# Editing an antibody Fv against a bacterial Rrf2 family regulator

The target was a bacterial Rrf2 family transcriptional regulator.

Target sequence: MGYSLSMSKSLLVLMFIGDKIRQGQFEFVPARSIAQALGIAPATLTKLLNSMRNAHLIESREGAKGGIRLARAADGISLLDVLHAVEHDGPLFRQDWEVPLNLSKPTIGQRAVNTALQACEEELKQALASRNLSDLLQALD

Starting Fv, numbered sequentially along each chain: VH: QVQLVQSGAEVAKPGTSVKLSCKASGYTFTAKSLQWVKQRPGQGLEWIGTIALALDYTGYAQKFQGKATLTADKSSKTVYMHLSSLASEDSAVYYCARFTRDPKEQKDYWGQGTSVTVSS VL: DIVMTQSHLSMSTSLGDPVSITCKASQDIQNQLAWYQQKPGQSPRRLIYSASNRAIGVPDRFTGSGAGTDFTFTISSVQAEDLAVYYCQQYYDRPRTFGGGTKLEIK

A model of the two together, with the target as the first chain:
């Protein structure tokens, strides 16, 4: 199972929030404004916002002037932080094998494949960690 | 201390191309986008496009799609704009600039401009 | 594209007098408007951002007001060094677009 659309949608949500706040249009961005501007179903947006709130990427305020803002500076939110907030914690590359025999030992081949895929996944995660929300907001300047 | 220094004036024949440069200094080159603006004599300013250097993302006004191409060389801290298929309406002064949507940014910065003259 | 309209191509005024330059957007741009000054032979300089905020180093005589579609730039007491073309620019949506400019002439 690869990564879902949750990552892309969450990054767009964060970009909208960050851009509107840095411009001074809102202190807290209403959830309805986010859903309306991005064309995201309200239920989907609620799920994404809950995940990012639980990961301390955003914070909410209740009431008539309430809404969403970033919990950290934009350069303090890595793409990896967003991945961890909105995707499952499992490895990207699932390995659907059972160790067949007496099987406390994976084969040499299974170990080589696992090592190779873990190394690729680590490189991907390092690339995500090296980029942040501020880099994405640069495209909107 | 931030400076954007542009290449010198260009004279070119119709149908040819030209490559303008903009060298940035005084800040972390990949931390800010650079953008280009056209000014024809007696006419206003037109936004051409942007290059977001952290992502190598480029975006263009529709009018300039296919006309202008933005690239960068991070080692020399230089952005380039290639203008293709030159015509008389491409005769203008071209500015590189650093715009921001962050009100905490205290000012934007402009290069000195590069004059392009297309003559037959 | 959002069209920015400055209805006056030029304005003539006397030193010490106030002057106001208007700019109209073809759609609601909230406060996402800047004012630029371009003196002869120079690059543009941003004077005002977010419709009403002065950039650093911009004298108090320069002010901006408005929101939505109608914006005004005012020089409270024109100085000789204010001879320039003044442009509004919206940055609400891509592409950024500029007004046609208003040339300030001093009698």
């Amino acid at each position: 199972m690869g990564y879902s659309l949750s990552m892309s949608k969450s990054l767009l949500v964060l970009m909208f929030i960050g851009d509107k706040i840095r411009q001074g249009q809102f202190e807290f961005v209403p959830a309805r404004s986010i859903a309306q501007a991005l064309g995201i179903a309200p239920a989907t947006l609620t799920k994404l916002l809950n995940s990012m709130r639980n990961a301390h990427l955003i914070e909410s305020r209740e009431g008539a002037k309430g809404g969403i803002r970033l919990a950290r500076a934009a350069d303090g939110i890595s793409l990896l932080d967003v991945l961890h907030a909105v995707e499952h914690d499992g490895p990207l590359f699932r390995q659907d094998w059972e160790v067949p025999l007496n099987l406390s030992k994976p084969t040499i081949g299974q170990r080589a494949v696992n090592t190779a895929l873990q190394a690729c996944e680590e490189e991907l995660k390092q690339a995500l960690a090296s980029r942040n929300l501020s880099d994405l907001l640069q495209a909107l300047d | 201390q931030v400076q954007l220094v542009q290449s010198g004036a260009e004279v070119a024949k119709p149908g040819t191309s030209v490559k303008l440069s903009c060298k940035a200094s005084g800040y972390t080159f990949t931390a800010k986008s650079l953008q280009w603006v056209k000014q024809r004599p007696g006419q206003g300013l037109e936004w051409i496009g942007t290059i977001a250097l952290a992502l190598d993302y480029t975006g263009y006004a529709q009018k300039f799609q296919g006309k202008a191409t933005l690239t960068a060389d991070k080692s020399s801290k230089t952005v380039y704009m290639h203008l293709s298929s030159l015509a008389s309406e491409d005769s203008a002064v071209y500015y590189c600039a650093r715009f921001t949507r962050d009100p905490k940014e205290q000012k934007d910065y402009w290069g000195q401009g590069t004059s392009v003259t297309v003559s037959s | 594209d959002i069209v920015m309209t400055q209805s006056h191509l030029s304005m003539s005024t006397s030193l010490g007098d106030p002057v106001s330059i208007t700019c109209k957007a073809s759609q609601d741009i909230q406060n996402q408007l800047a004012w630029y000054q371009q003196k002869p032979g120079q690059s543009p300089r941003r004077l005002i951002y977010s419709a009403s905020n002065r950039a650093i180093g911009v004298p108090d005589r320069f002010t901006g007001s408005g929101a939505g579609t109608d914006f005004t730039f005012t020089i409270s007491s024109v100085q000789a060094e204010d001879l320039a073309v003044y442009y509004c620019q919206q940055y609400y949506d891509r592409p950024r677009t500029f007004g046609g400019g208003t040339k300030l002439e001093i009698k």

Every structure and binding outcome here came from a prediction, not a measurement.

## The heavy-chain loops and the target's C-terminal end

Step 1 made heavy-chain Phe99Leu and Thr100Ile in CDR-H3, where both original residues only grazed target Asp141. The calculation showed little preference, and the starting design remained the parent sequence. Neither replacement touched the target steadily, suggesting that these side chains contributed little directly.

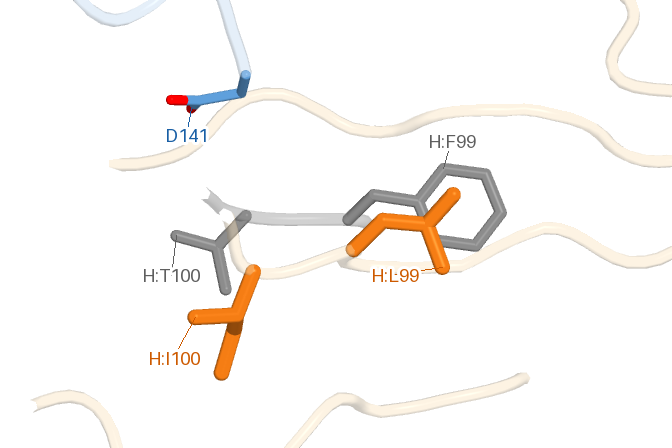
Heavy-chain Phe99Leu and Thr100Ile beside target Asp141, with old side chains gray, new ones orange and target residues blue. The close-ups each come from a single predicted structure, whose polar contacts are dashed; some don't hold up in repeat predictions, and the text doesn't count them.

Step 2 combined heavy-chain Ala54Phe and Arg101Ser. Ala54 had rested against target Asp135, its backbone hydrogen-bonding to Gln138. Arg101 had formed a salt bridge with target Asp19, hydrogen-bonded to Gln23 and the Leu140 backbone, and touched Asp141. The pair was strongly disfavored by the calculation and discarded. No reliable pose emerged, so crowding by phenylalanine and the loss of arginine's reach were only possible explanations.

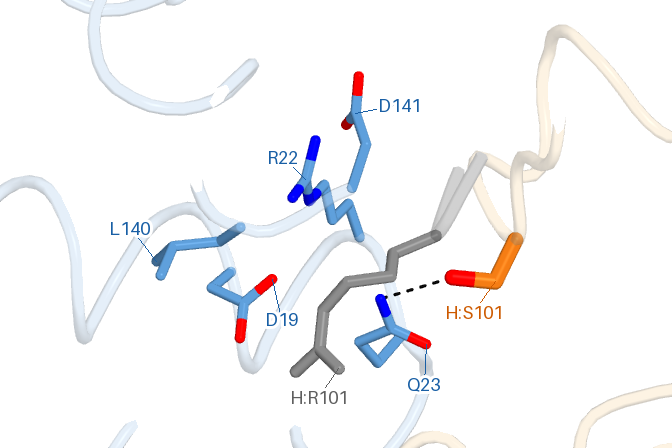
Heavy-chain Arg101Ser with target Asp19, Arg22, Gln23, Leu140 and Asp141.

Step 3 paired heavy-chain Thr30Ser, whose backbone had bonded to target Gln138, with heavy-chain Arg101His. Predicted binding hardly moved, and the parent sequence stayed. Serine kept the backbone bond, while histidine merely brushed target Arg22 and Gln23. The salt bridge was thus dispensable here, perhaps because removing arginine also relieved repulsion from nearby target Lys20 and Arg22.

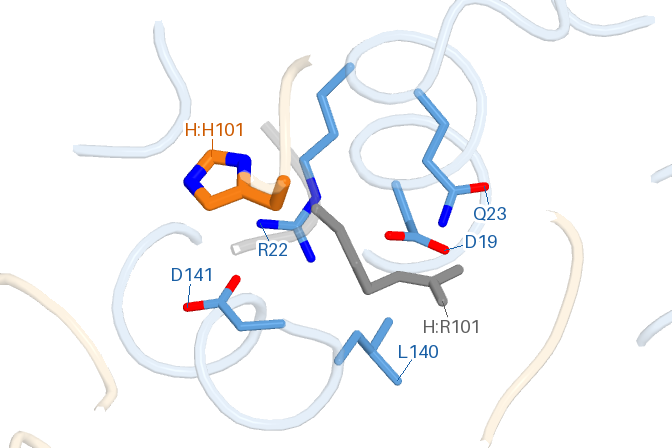
Heavy-chain Arg101His with target Asp19, Arg22, Gln23, Leu140 and Asp141.

In step 4, heavy-chain Gln35Val replaced a CDR-H1 amide that had hydrogen-bonded to the backbone of target Asp141. The edit was computed to be roughly neutral and was not kept. Valine scarcely reached Asp141, but heavy-chain Ser33 and Thr50 gained hydrogen bonds to that residue, which may have compensated.

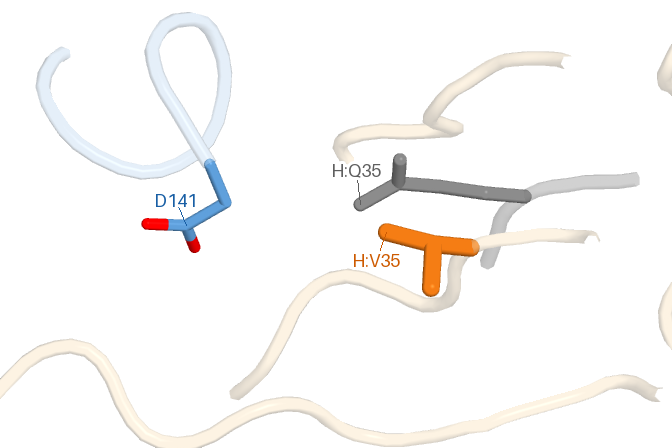
Heavy-chain Gln35Val beside target Asp141.

Step 5 introduced heavy-chain Ser33Arg and Pro103Gly. The serine had lain against target Gln138, and the proline against target Arg22 and Gln23. This variant was predicted to bind far worse and was dropped. Its pose was too uncertain to interpret. Arginine may have been too large for the site, or glycine may have loosened CDR-H3.

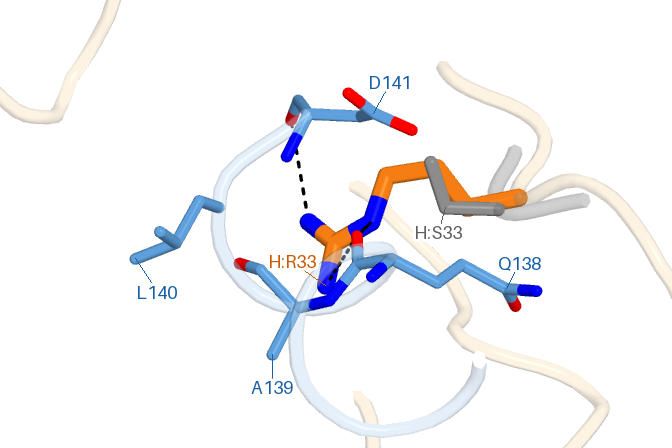
Heavy-chain Ser33Arg with target Gln138, Ala139, Leu140 and Asp141.

## Around the helix bearing target Asp135 and Gln138

Step 6 joined heavy-chain Ala52Val to light-chain Gln32Ile. The alanine had touched target Gln138 and Ala139, while the glutamine had hydrogen-bonded to target Gln23. The modelled interface improved, and both edits entered the parent sequence. Valine kept the same partners, isoleucine packed against Gln23 without the hydrogen bond, and the heavy-chain Arg101 backbone gained bonds to target Gln23 and Asp141. Branched nonpolar side chains may have fitted more snugly, although neither edit was tested alone.

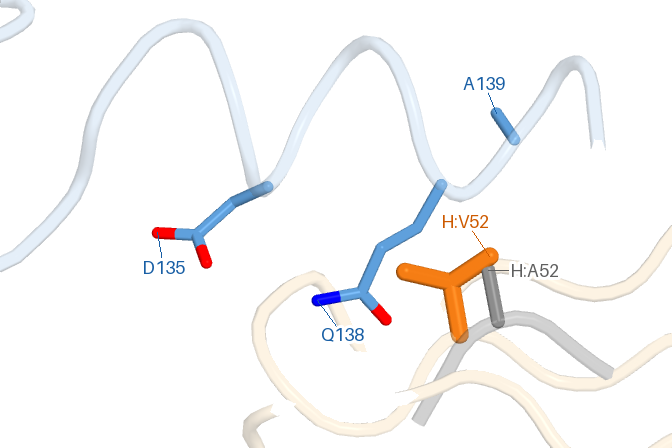
Heavy-chain Ala52Val with target Asp135, Gln138 and Ala139.

Step 7 tried heavy-chain Lys32Arg and Thr100Ser, at positions that had skimmed target Gln138 and Asp141, respectively. The prediction was essentially unchanged, so neither was retained. Both contacts stayed marginal, as might be expected of conservative edits to weakly engaged residues.

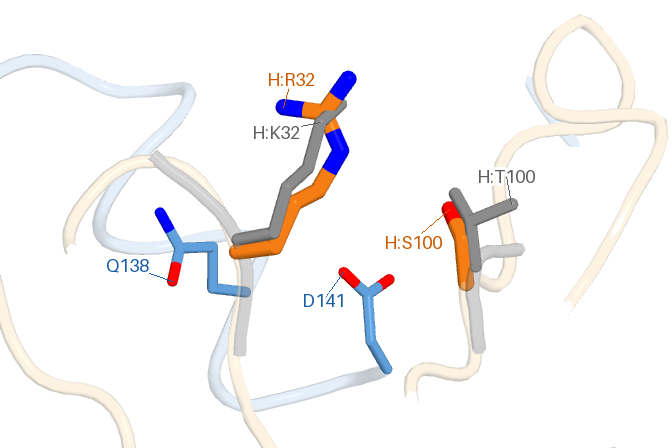
Heavy-chain Lys32Arg and Thr100Ser with target Gln138 and Asp141.

Step 8 made heavy-chain Ala54Glu and Tyr57Met in CDR-H2. The alanine had contacted target Asp135 and bonded through its backbone to Arg131, and the tyrosine had covered target Ala139. The calculation disfavored the pair, which was set aside. Glutamate gained a salt bridge to Arg131 but brought negative charge close to Asp135, and methionine made no lasting contact. Repulsion, lost aromatic packing or both probably outweighed the new bridge.

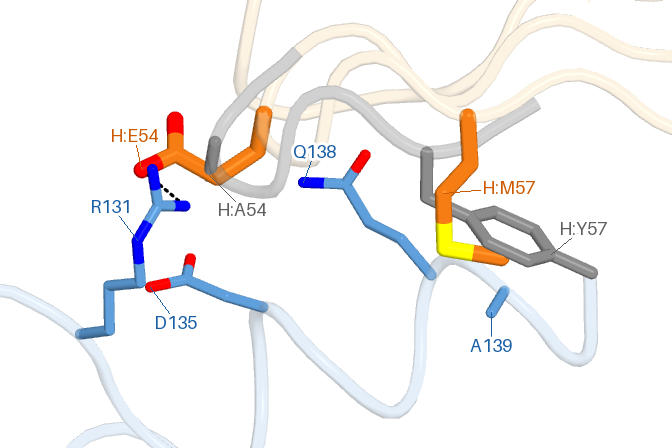
Heavy-chain Ala54Glu and Tyr57Met with target Arg131, Asp135, Gln138 and Ala139.

Heavy-chain Leu55Gly, in step 9, changed a residue that had packed against target Asp135 and Leu136. The modelled interface deteriorated, so leucine stayed. Glycine only grazed target Arg131. Lost nonpolar packing was the likely cause, possibly along with greater loop flexibility.

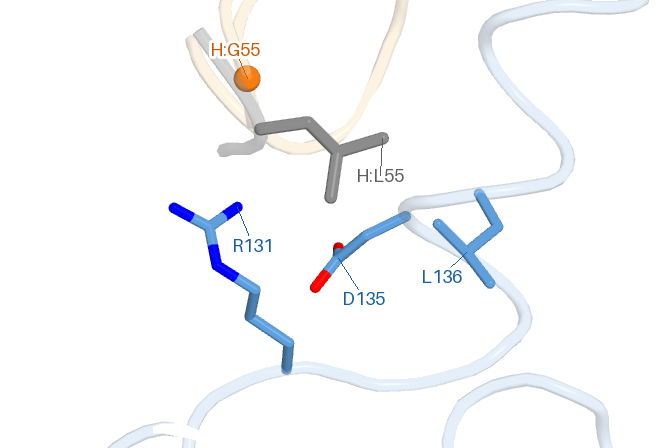
Heavy-chain Leu55Gly with target Arg131, Asp135 and Leu136.

## Between target Asp141 and Arg22

Step 10 combined heavy-chain Gln35Glu with light-chain Tyr92Phe. The glutamine had bonded to the target Asp141 backbone, whereas the tyrosine had no consistent target partner. The pair was computed to be highly unfavorable and was discarded. Glutamate barely met Asp141, and phenylalanine remained unengaged. Since valine had been tolerated at heavy-chain position 35, charge repulsion seemed a likelier cause than the missing bond, though the light-chain edit could not be excluded.

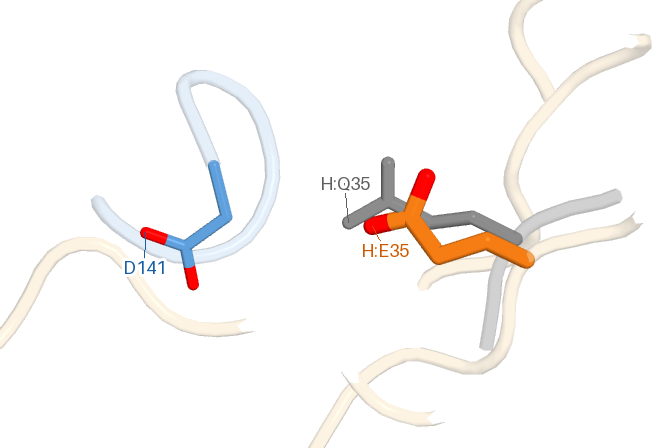
Heavy-chain Gln35Glu beside target Asp141.

Step 11 tested heavy-chain Ser33Thr and Pro103Leu. The serine's backbone had bonded to target Gln138, and the proline had touched target Arg22. Predicted binding stayed level, leaving the parent sequence in place. Threonine leaned on target Asp141, while leucine made a backbone-to-backbone hydrogen bond with target Arg22 and packed against Gln23. Losses elsewhere, including the bond from heavy-chain Ala54 to target Arg131, may have offset these gains.

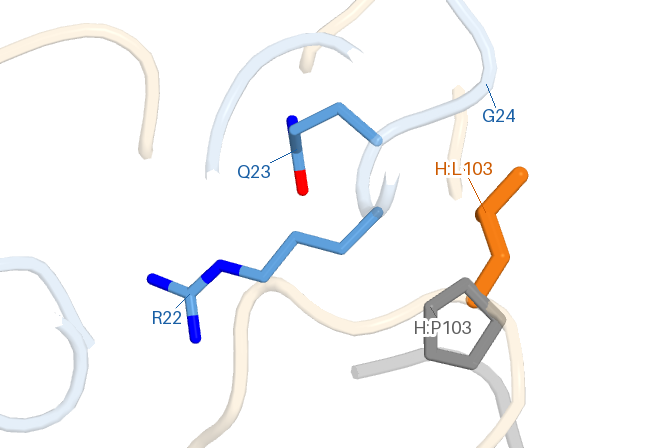
Heavy-chain Pro103Leu with target Arg22, Gln23 and Gly24.

Step 12 brought together heavy-chain Leu53Pro and light-chain Arg94His. The leucine had lacked steady target contact, and the arginine had bonded to the target Ala139 backbone. The calculation favored this variant, which became the parent sequence. Histidine packed against target Leu140 and hydrogen-bonded to the backbones of Leu140 and Asp141. That fit offered a plausible explanation, but proline, although still without a target partner, might have helped by stiffening CDR-H2.

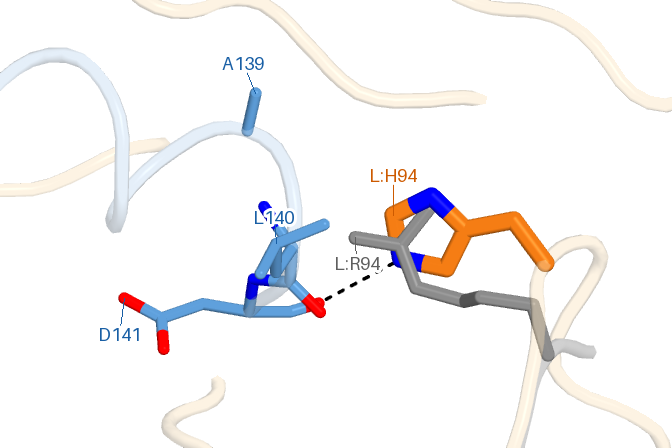
Light-chain Arg94His with target Ala139, Leu140 and Asp141.

Step 13 made heavy-chain Leu55Thr and Arg101Trp. The leucine had spanned target Arg131, Asp135 and Leu136, while the arginine had paired with target Asp19 and contacted Gln23, Leu140 and Asp141. The modelled interface deteriorated sharply, and both edits were dropped. Threonine retained only Asp135, and tryptophan lay against target Arg22 and Gln23. Given histidine's earlier tolerance, the lost salt bridge alone seemed insufficient; tryptophan's bulk or threonine's reduced packing probably contributed.

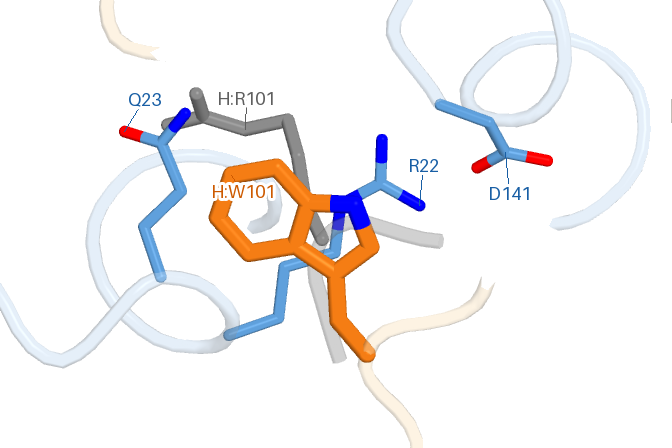
Heavy-chain Arg101Trp with target Arg22, Gln23 and Asp141, the old binder laid onto the new pose.

## The light-chain loops and the tip of CDR-H3

In step 14, light-chain Gln30Glu altered a residue that had hydrogen-bonded to target Gln25. The computed result was about even, and glutamine stayed. Glutamate preserved the bond and added a salt bridge to target Lys20, whose benefit may have been cancelled by the cost of shedding water from the charges.

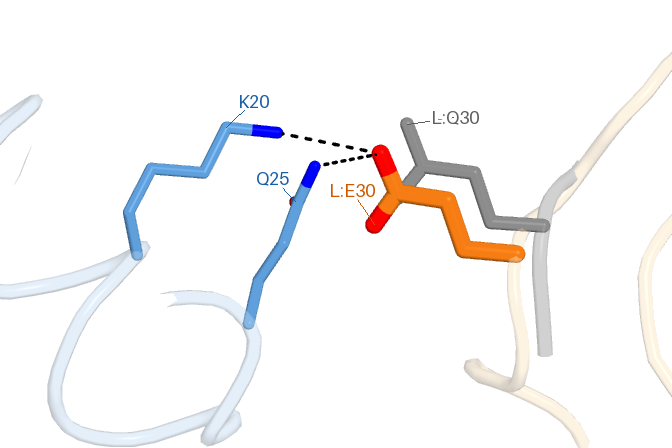
Light-chain Gln30Glu with target Lys20 and Gln25.

Step 15 made heavy-chain Pro103Val alone, where proline had rested on target Arg22. The variant was predicted to bind better and became the parent sequence. Valine formed a backbone-to-backbone hydrogen bond with Arg22 and packed against target Gln23. Unlike proline, it had a backbone NH to donate, which probably helped. Glycine and leucine also offered that NH, so their different side chains or accompanying Ser33 edits presumably accounted for their outcomes.

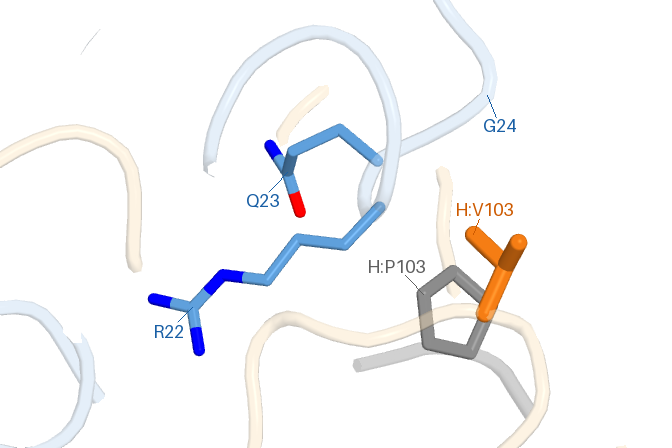
Heavy-chain Pro103Val with target Arg22, Gln23 and Gly24.

Step 16 tried light-chain Arg96Met, replacing a CDR-L3 residue that had bonded to the target Asp141 backbone. The edit was computed to be unfavorable and was not kept. Methionine only brushed Asp141, suggesting that this acidic end of the target benefited from a hydrogen-bond donor, a positive charge or both.

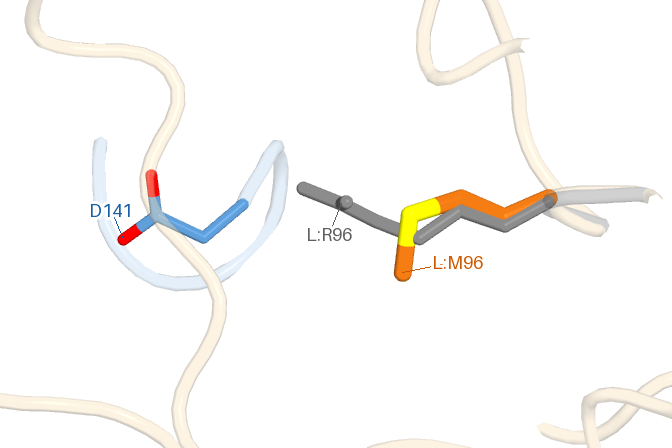
Light-chain Arg96Met beside target Asp141.

## The whole interface

The best design came from step 15 and was predicted to bind far better than the start, with a confidently modelled interface. It carried heavy-chain Ala52Val, Leu53Pro and Pro103Val, plus light-chain Gln32Ile and Arg94His.

Final sequence: VH: QVQLVQSGAEVAKPGTSVKLSCKASGYTFTAKSLQWVKQRPGQGLEWIGTIVPALDYTGYAQKFQGKATLTADKSSKTVYMHLSSLASEDSAVYYCARFTRDVKEQKDYWGQGTSVTVSS VL: DIVMTQSHLSMSTSLGDPVSITCKASQDIQNILAWYQQKPGQSPRRLIYSASNRAIGVPDRFTGSGAGTDFTFTISSVQAEDLAVYYCQQYYDHPRTFGGGTKLEIK

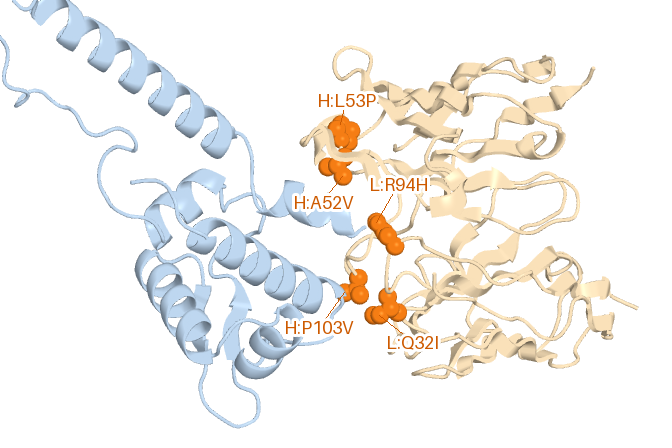
The final complex, with the target pale blue, the binder pale orange and side chains that differ from the start as orange spheres.

Along the target helix from Asp135 to Ala139, the predictions favored nonpolar packing from heavy-chain Val52, Leu55 and Tyr57, with a small Ala54 alongside and the CDR-H1 backbone holding target Gln138. Around target Asp141, they favored hydrogen-bond donors, notably light-chain His94 and Arg96, while heavy-chain position 35 accepted neutral glutamine or valine. Against target Arg22 and Gln23, they favored valine at heavy-chain position 103 and tolerated arginine or histidine at 101.

The clearest things to avoid were stripping away the heavy-chain Leu55 side chain and making light-chain Arg96 nonpolar. With less certainty, because the edits came in pairs, the predictions also disfavored heavy-chain acids at 35 or 54, large side chains at 33 or 54, and serine or tryptophan at 101.